Interviewer: How can a small helical protein cover a surface that mixes oily side chains with charged ones, without stranding a charge away from water? That is the problem posed by this BlaI/MecI/CopY family transcriptional regulator from a Saprospiraceae bacterium.

The target is: MNNLNPLEEEIMQLFWELEKAFPKEIIAYLKEPIPPYNTVLSTIRKLEKEGYLAFRRFGKSHQYYPLVKKGEYSRSFFKKLYHKYLNSDKAELLSYFMEEEDMDTEDIKKLLKSMKDKNHD

The starting 81-residue minibinder is: SDEEKEEALEFIGRFVRSVAQDLFSFIDRQREEAEEKTEEAEREYRRARRSVRDDLEFLRDRFLRRYGDDRIREIFRRLLQ

The two are predicted to dock like this:
Amino acid sequence: MNNLNPLEEEIMQLFWELEKAFPKEIIAYLKEPIPPYNTVLSTIRKLEKEGYLAFRRFGKSHQYYPLVKKGEYSRSFFKKLYHKYLNSDKAELLSYFMEEEDMDTEDIKKLLKSMKDKNHD
Amino acid sequence: SDEEKEEALEFIGRFVRSVAQDLFSFIDRQREEAEEKTEEAEREYRRARRSVRDDLEFLRDRFLRRYGDDRIREIFRRLLQ
Repeated sequence: MNNLNPLEEEIMQLFWELEKAFPKEIIAYLKEPIPPYNTVLSTIRKLEKEGYLAFRRFGKSHQYYPLVKKGEYSRSFFKKLYHKYLNSDKAELLSYFMEEEDMDTEDIKKLLKSMKDKNHD
Repeated sequence: SDEEKEEALEFIGRFVRSVAQDLFSFIDRQREEAEEKTEEAEREYRRARRSVRDDLEFLRDRFLRRYGDDRIREIFRRLLQ
């Protein structure tokens, strides 16, 4: 999942807060300087094509709603941070905790001991 | 077992604190080393810190579901201040 540019991120934050909205409602909440309507509309359509948004048709208008949850976006961004800023073992273990729901206590202990053994040298 | 649970909670606390320290320290260091504190740089800083907070909260909730122990809330509360 790719990073959103600032306008895309502001628009997605609004959709996560509003849950669903028409483009004109989004532009009403954007921070100044407010982009032209066509820029906002094309950005919303790009997000829809990239799978961040879907829409329902209401007559001639499209009401958009998020397909990607806020948490899903945040976790995708954070995985890049893990591998750039943590050592490899720590990043892999963190990713495992974020993904694995059924990790038992003994698995955690084994992973901890493995980390300690590697750090011995 | 209760002994295994206690060991897991101790490990979780140490691990999560270590990860949080590394990530926040790196983010704060990048902000301090920036040549200029532009609005864009400040926005990126706040976004990065928020992302770390969001992941720590997700992890807290996951460990709470698995262990059901209020000590997990305390471990994360200090990190999320």

Designer: Every structure and outcome here is computed, and none is measured. Each design modifies the best so far, called the template. The starting binder has no reliable placement on the target.

Interviewer: Does A8E/A48D improve, impair or maintain binding?

Designer: It likely improves it, and becomes the template. The binder now has a defined position, with E8 on its first helix against target I108 and L112, and D48 on its second grazing target F77 and Y85. Either change could be responsible.

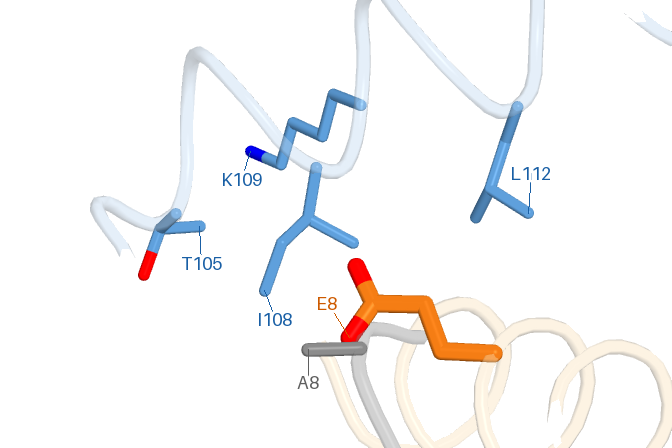
A8E is shown near target T105, I108, K109 and L112, with the old side chain gray, the new one orange and target residues blue. Throughout, dashed lines are the polar contacts of just the one model drawn; the text goes by what most predictions agree on, which may be fewer bonds.

Interviewer: Is D54E/L59F better, worse or equivalent?

Designer: Predicted worse, so the template stays. Binder D54 has no steady partner, but L59 sits against target L94, F97 and M98. Phenylalanine may crowd that hydrophobic patch, though the variant's placement is too uncertain to tell.

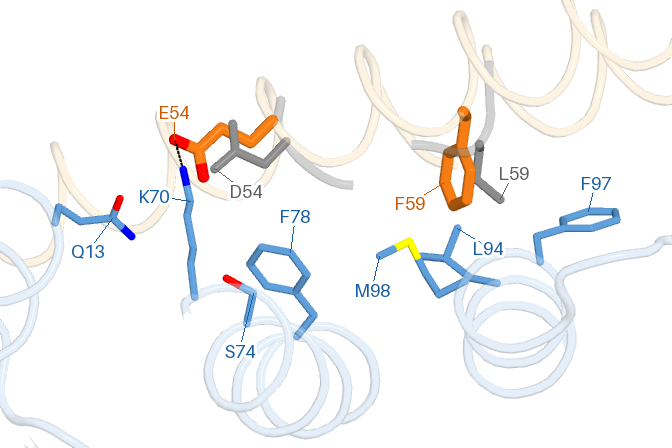
L59F and D54E are shown with target K70, F78, L94, F97 and M98.

Interviewer: Does E39F gain or lose affinity?

Designer: Neither, as modelled, and it is not kept. The ring extends the contact with target P33 to P35, and binder R46 hydrogen-bonds to the backbone of target E32, without evident benefit.

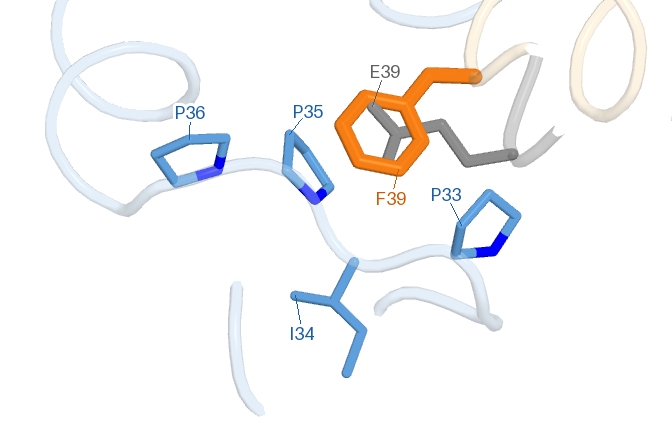
E39F is shown beside target P33, I34, P35 and P36.

Interviewer: What would R14Q/D22P/L23N/E44K do to binding?

Designer: Likely impair it greatly, leaving no dependable pose. In the template, D22 forms a salt bridge with target K90, and L23 lies against target Y85 and L86. Proline could disrupt the first helix while asparagine makes an oily contact polar.

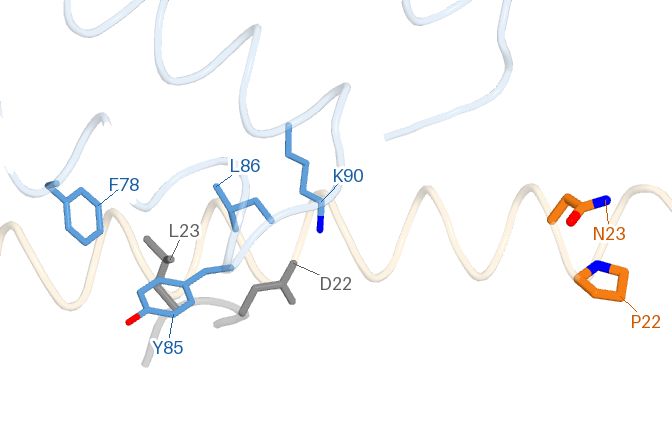
L23N and D22P, laid onto the earlier design's pose, are shown with target F78, Y85, L86 and K90.

Interviewer: How does E7S/E8N/F15W/R46E compare?

Designer: A worse binder in the prediction, with no settled position. It removes E7's salt bridge to target K116 and enlarges F15, which nestles among target K90, L93, L94 and F97. Both could hurt, but neither is isolated.

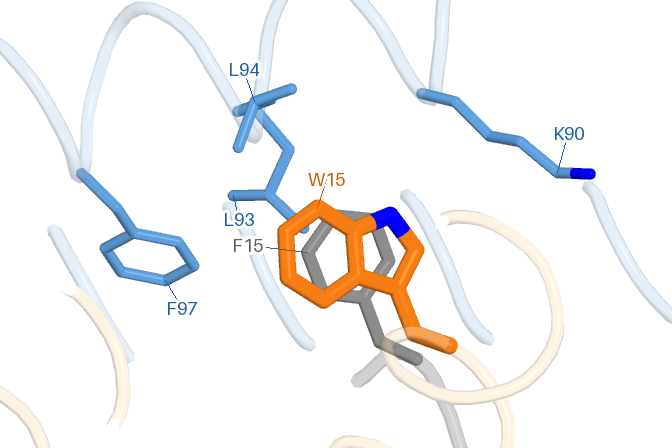
F15W is shown among target K90, L93, L94 and F97.

Interviewer: Is affinity gained or lost with R14L/S18T/R47M/R62N?

Designer: It is predicted to be lost, along with a clear pose. Template R47 hydrogen-bonds to the target backbone at L4, and R62 does so at F97, M98 and E100. Methionine's side chain cannot donate such bonds, and asparagine may lack the reach.

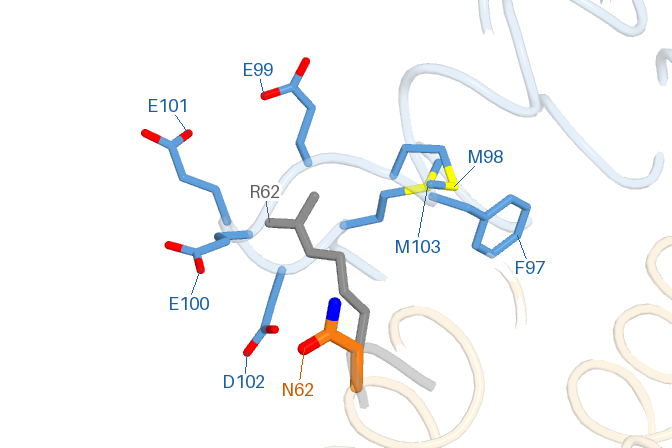
R62N is shown beside the target stretch from F97 to M103.

Interviewer: Estimate the effect of D55G.

Designer: It likely improves binding greatly, and becomes the template. On the second helix, D55 hydrogen-bonds to target Y82 but presses against F78 and M98, which glycine only brushes. Removing a carboxylate from oily surroundings plausibly outweighs losing the bond. Binder D48 also gains contact with target L81.

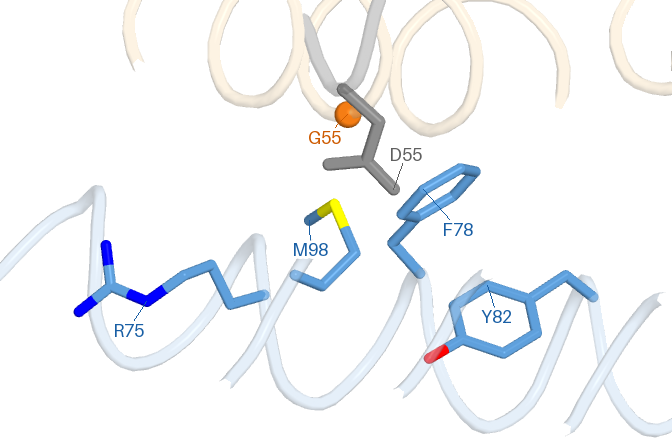
D55G is shown with target R75, F78, Y82 and M98.

Interviewer: Evaluate D22Y/R46I/G55L/L59V.

Designer: Predicted far worse, with no reliable placement. D22's salt bridge to target K90 goes, and valine offers less reach than L59 toward target F97 and M98. Leucine at binder position 55 may be too bulky beside target F78, although these effects cannot be separated.

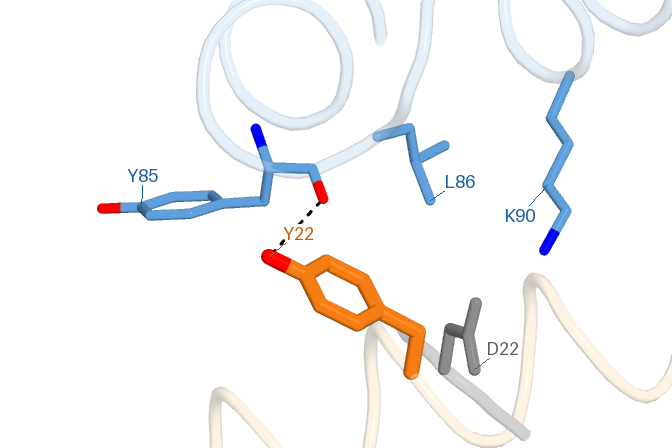
D22Y is shown near target Y85, L86 and K90.

Interviewer: Does V52I/R66E raise or lower affinity?

Designer: Neither is expected, so the template stays. Binder I52 rests on target L81. E66 keeps a backbone hydrogen bond with target M103, but loses arginine's bond to T105 and approaches the target's negative D102. Small gains and losses may cancel.

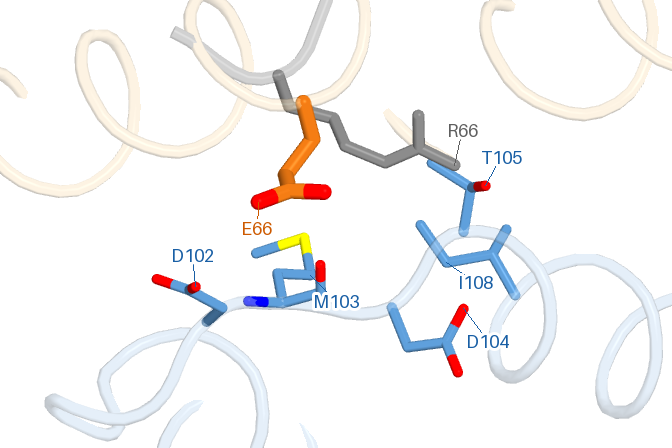
R66E is shown with target D102, M103, D104, T105 and I108.

Interviewer: Would E8A/Y45R/D48K/R62F help or hinder binding?

Designer: Likely hinder it. F62 lies against target F97 and I108, giving up arginine's bonds to the target backbone at M98 and E100. K48 hydrogen-bonds to target Y85 but nears the positive K84. The added packing apparently fails to compensate.

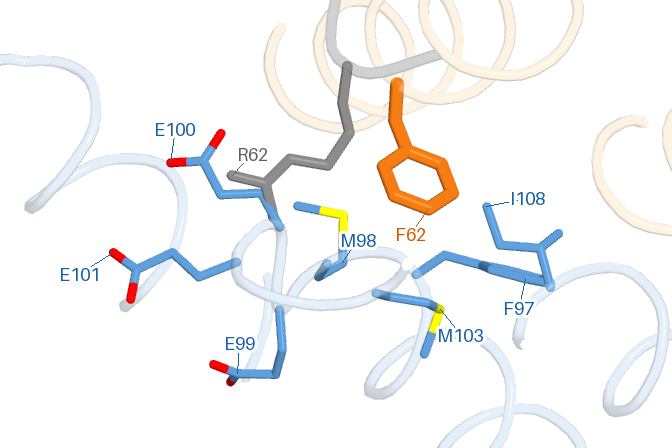
R62F is shown with target F97, M98, E100 and I108.

Interviewer: Better, worse or equivalent for R43G/E44I/S51D/F63Y?

Designer: Far worse, by prediction. Glycine erases R43's salt bridge with target E10, its packing against target P6 and L7, and its bonds to the target backbone at K31 and P33. D51 also brings charge near target F77, F78 and L81. Either could be costly.

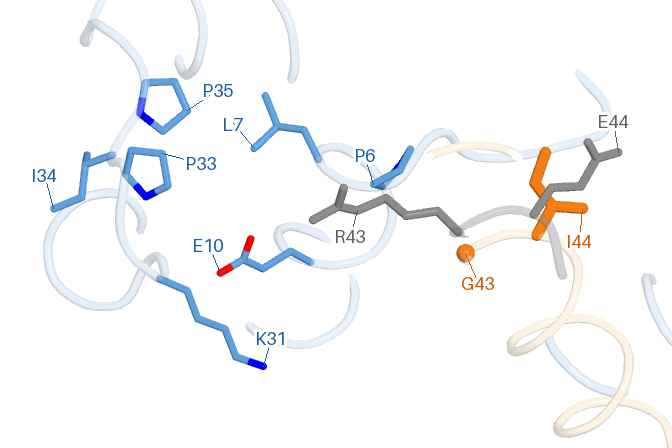
R43G and E44I are shown with target P6, L7, E10, K31 and P33.

Interviewer: Does affinity shift with E39Y/F63W?

Designer: No gain or loss is predicted, and the template stays. Y39 still meets target P33, and W63 still meets target F97 and M103, so both sites seem to accept larger rings.

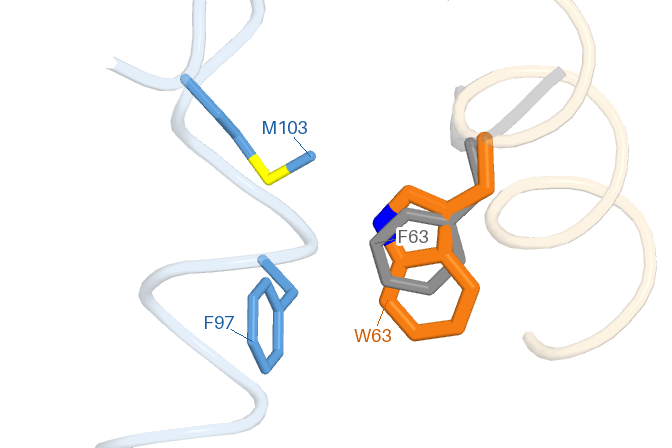
F63W is shown beside target F97 and M103.

Interviewer: What is your estimate for L79V?

Designer: It likely maintains binding, and is not carried forward. This position on the binder's third helix has no consistent target contact with either side chain.

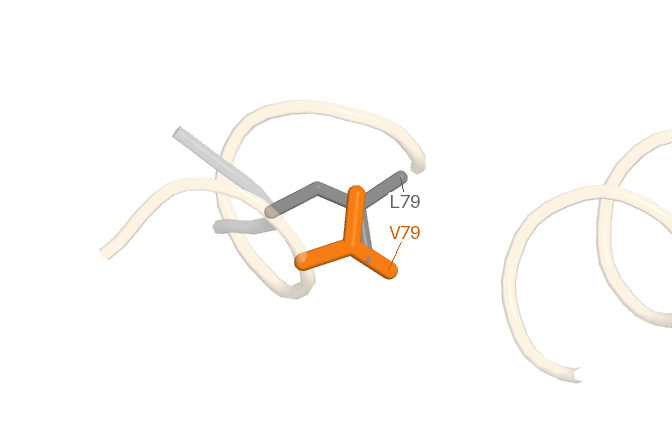
L79V is shown with no target residue close enough to draw.

Interviewer: How do you rate F15I/F63W?

Designer: Equivalent in the prediction, so not adopted. I15 keeps target L93 and F97, loses K90 and L94, and picks up M115, while W63 retains phenylalanine's partners. An aromatic ring appears dispensable at binder position 15.

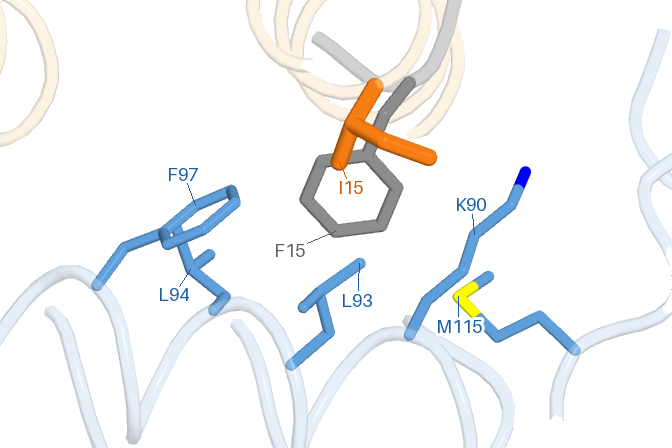
F15I is shown with target K90, L93, L94, F97 and M115.

Interviewer: Does Q30Y gain or lose affinity?

Designer: Neither, as computed, and the template stands. Binder Q30 only skims target Y85, and the tyrosine finds no lasting partner.

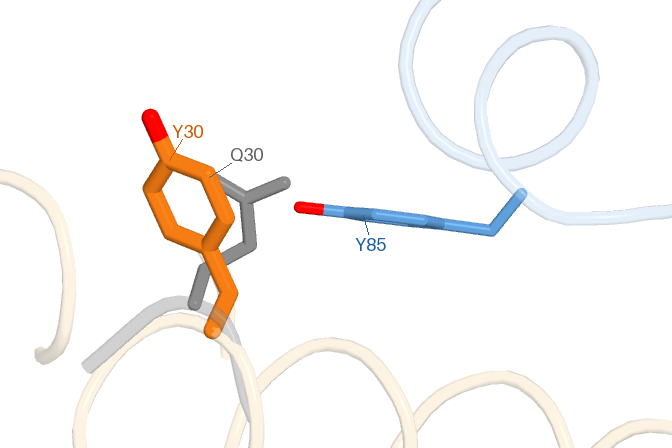
Q30Y is shown near target Y85.

Interviewer: Does R43Y improve, impair or maintain binding?

Designer: It likely maintains it, and R43 stays. Tyrosine gives up the salt bridge to target E10 but hydrogen-bonds to target E9 and the L4 backbone, while touching N5 and P6. These substitutes, which glycine lacks, may cover the loss.

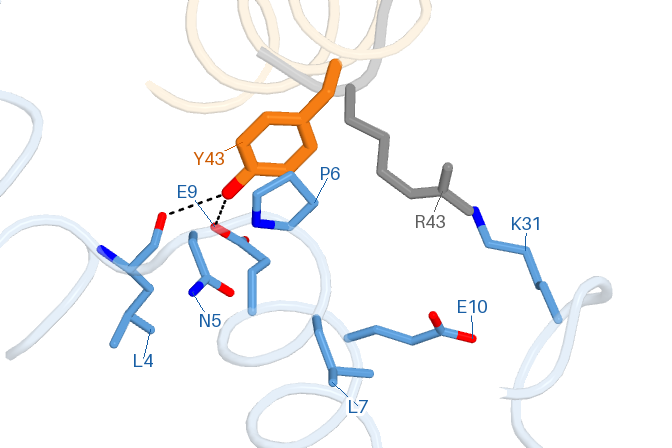
R43Y is shown with target L4, N5, P6, E9 and E10.

Interviewer: Evaluate F15Y/F58Y.

Designer: Predicted equivalent, and not kept. Both rings hold their partners, with binder position 58 against target R75 and M98. Y15 adds bonds to the target backbone at K90 and L94, perhaps only repaying the cost of taking its hydroxyl out of water.

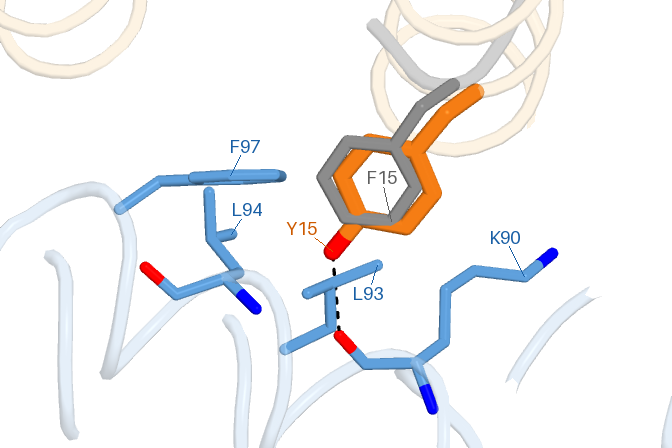
F15Y is shown among target K90, L93, L94 and F97.

Interviewer: Which way does affinity go with E8A/Q30D/S51A/F58L?

Designer: A gain is predicted, making this the template. D30 hydrogen-bonds to target Y85, and L58 adds target S74 to R75 and M98. A51 keeps serine's contact with target F77 without the hydroxyl, while A8 just grazes target I108. Binder D54 also gains a salt bridge to target K70. No single change can take the credit.

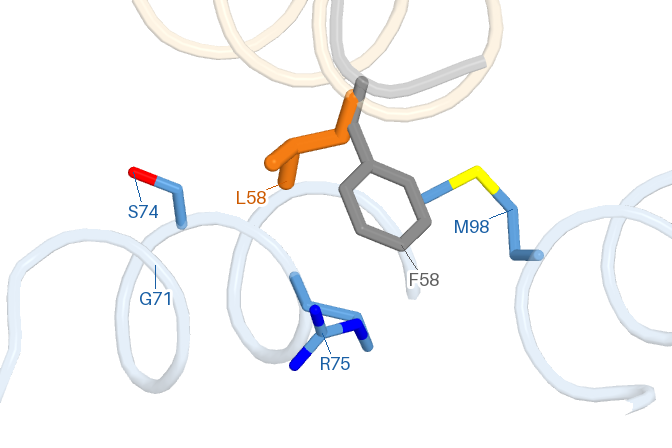
F58L is shown with target G71, S74, R75 and M98.

Interviewer: What would E6D/L9I do to binding?

Designer: Likely maintain it, so the template stays. Neither first-helix position steadily touches the target, before or after. A new hydrogen bond from binder Y67 to target T105 brings no apparent advantage.

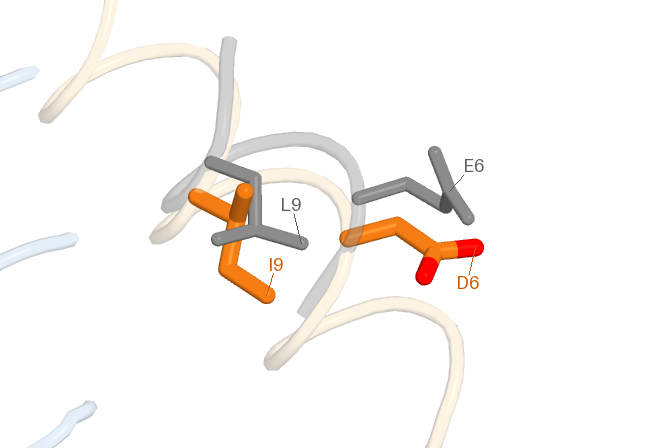
E6D and L9I are shown with no target residue near enough to draw.

Interviewer: Which design is best overall?

Designer: The one carrying Q30D/A48D/S51A/D55G/F58L, with position 8 back to alanine. It is predicted to bind far better than the start, through a confidently modelled interface.

Its sequence is: SDEEKEEALEFIGRFVRSVAQDLFSFIDRDREEAEEKTEEAEREYRRDRRAVRDGLELLRDRFLRRYGDDRIREIFRRLLQ

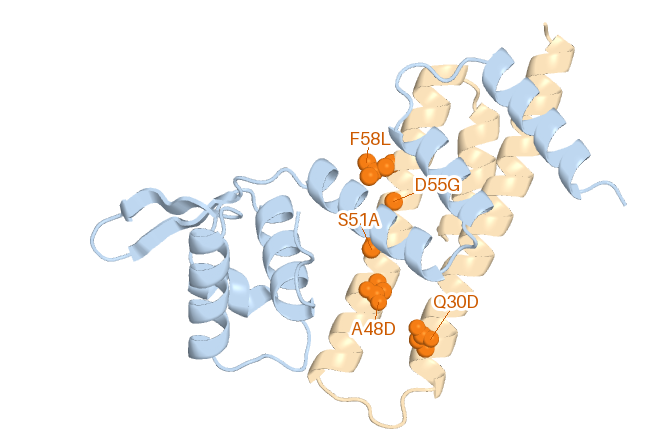
The final complex is shown with the target pale blue, the binder pale orange and side chains that differ from the start as orange spheres.

Interviewer: What does this target want from a binder?

Designer: The predictions favor a hydrophobic center. Binder F11, F15, L59 and F63 gather around target F97, while V19, L23, F26 and I27 cover target Y85 and L86. The clearest single lesson is glycine rather than aspartate at binder position 55, facing target F78 and M98. Alanine at 51 and leucine at 58 suit the neighboring surface, though their support comes from a combined change.

Around that center, they favor matched polar groups: binder D22 with target K90, D30 with target Y85, and D54 with target K70. Binder arginines 43, 46, 47 and 50 address the region around target E9 and E10, and binder R62 reaches the target backbone from F97 to E100.

The poorer combinations suggest avoiding proline within the first helix, charge at binder position 51, extra bulk at 55 or 59, and removing polar contacts without replacing them. Larger rings at binder positions 39 and 63 can be tolerated, but bring no predicted gain.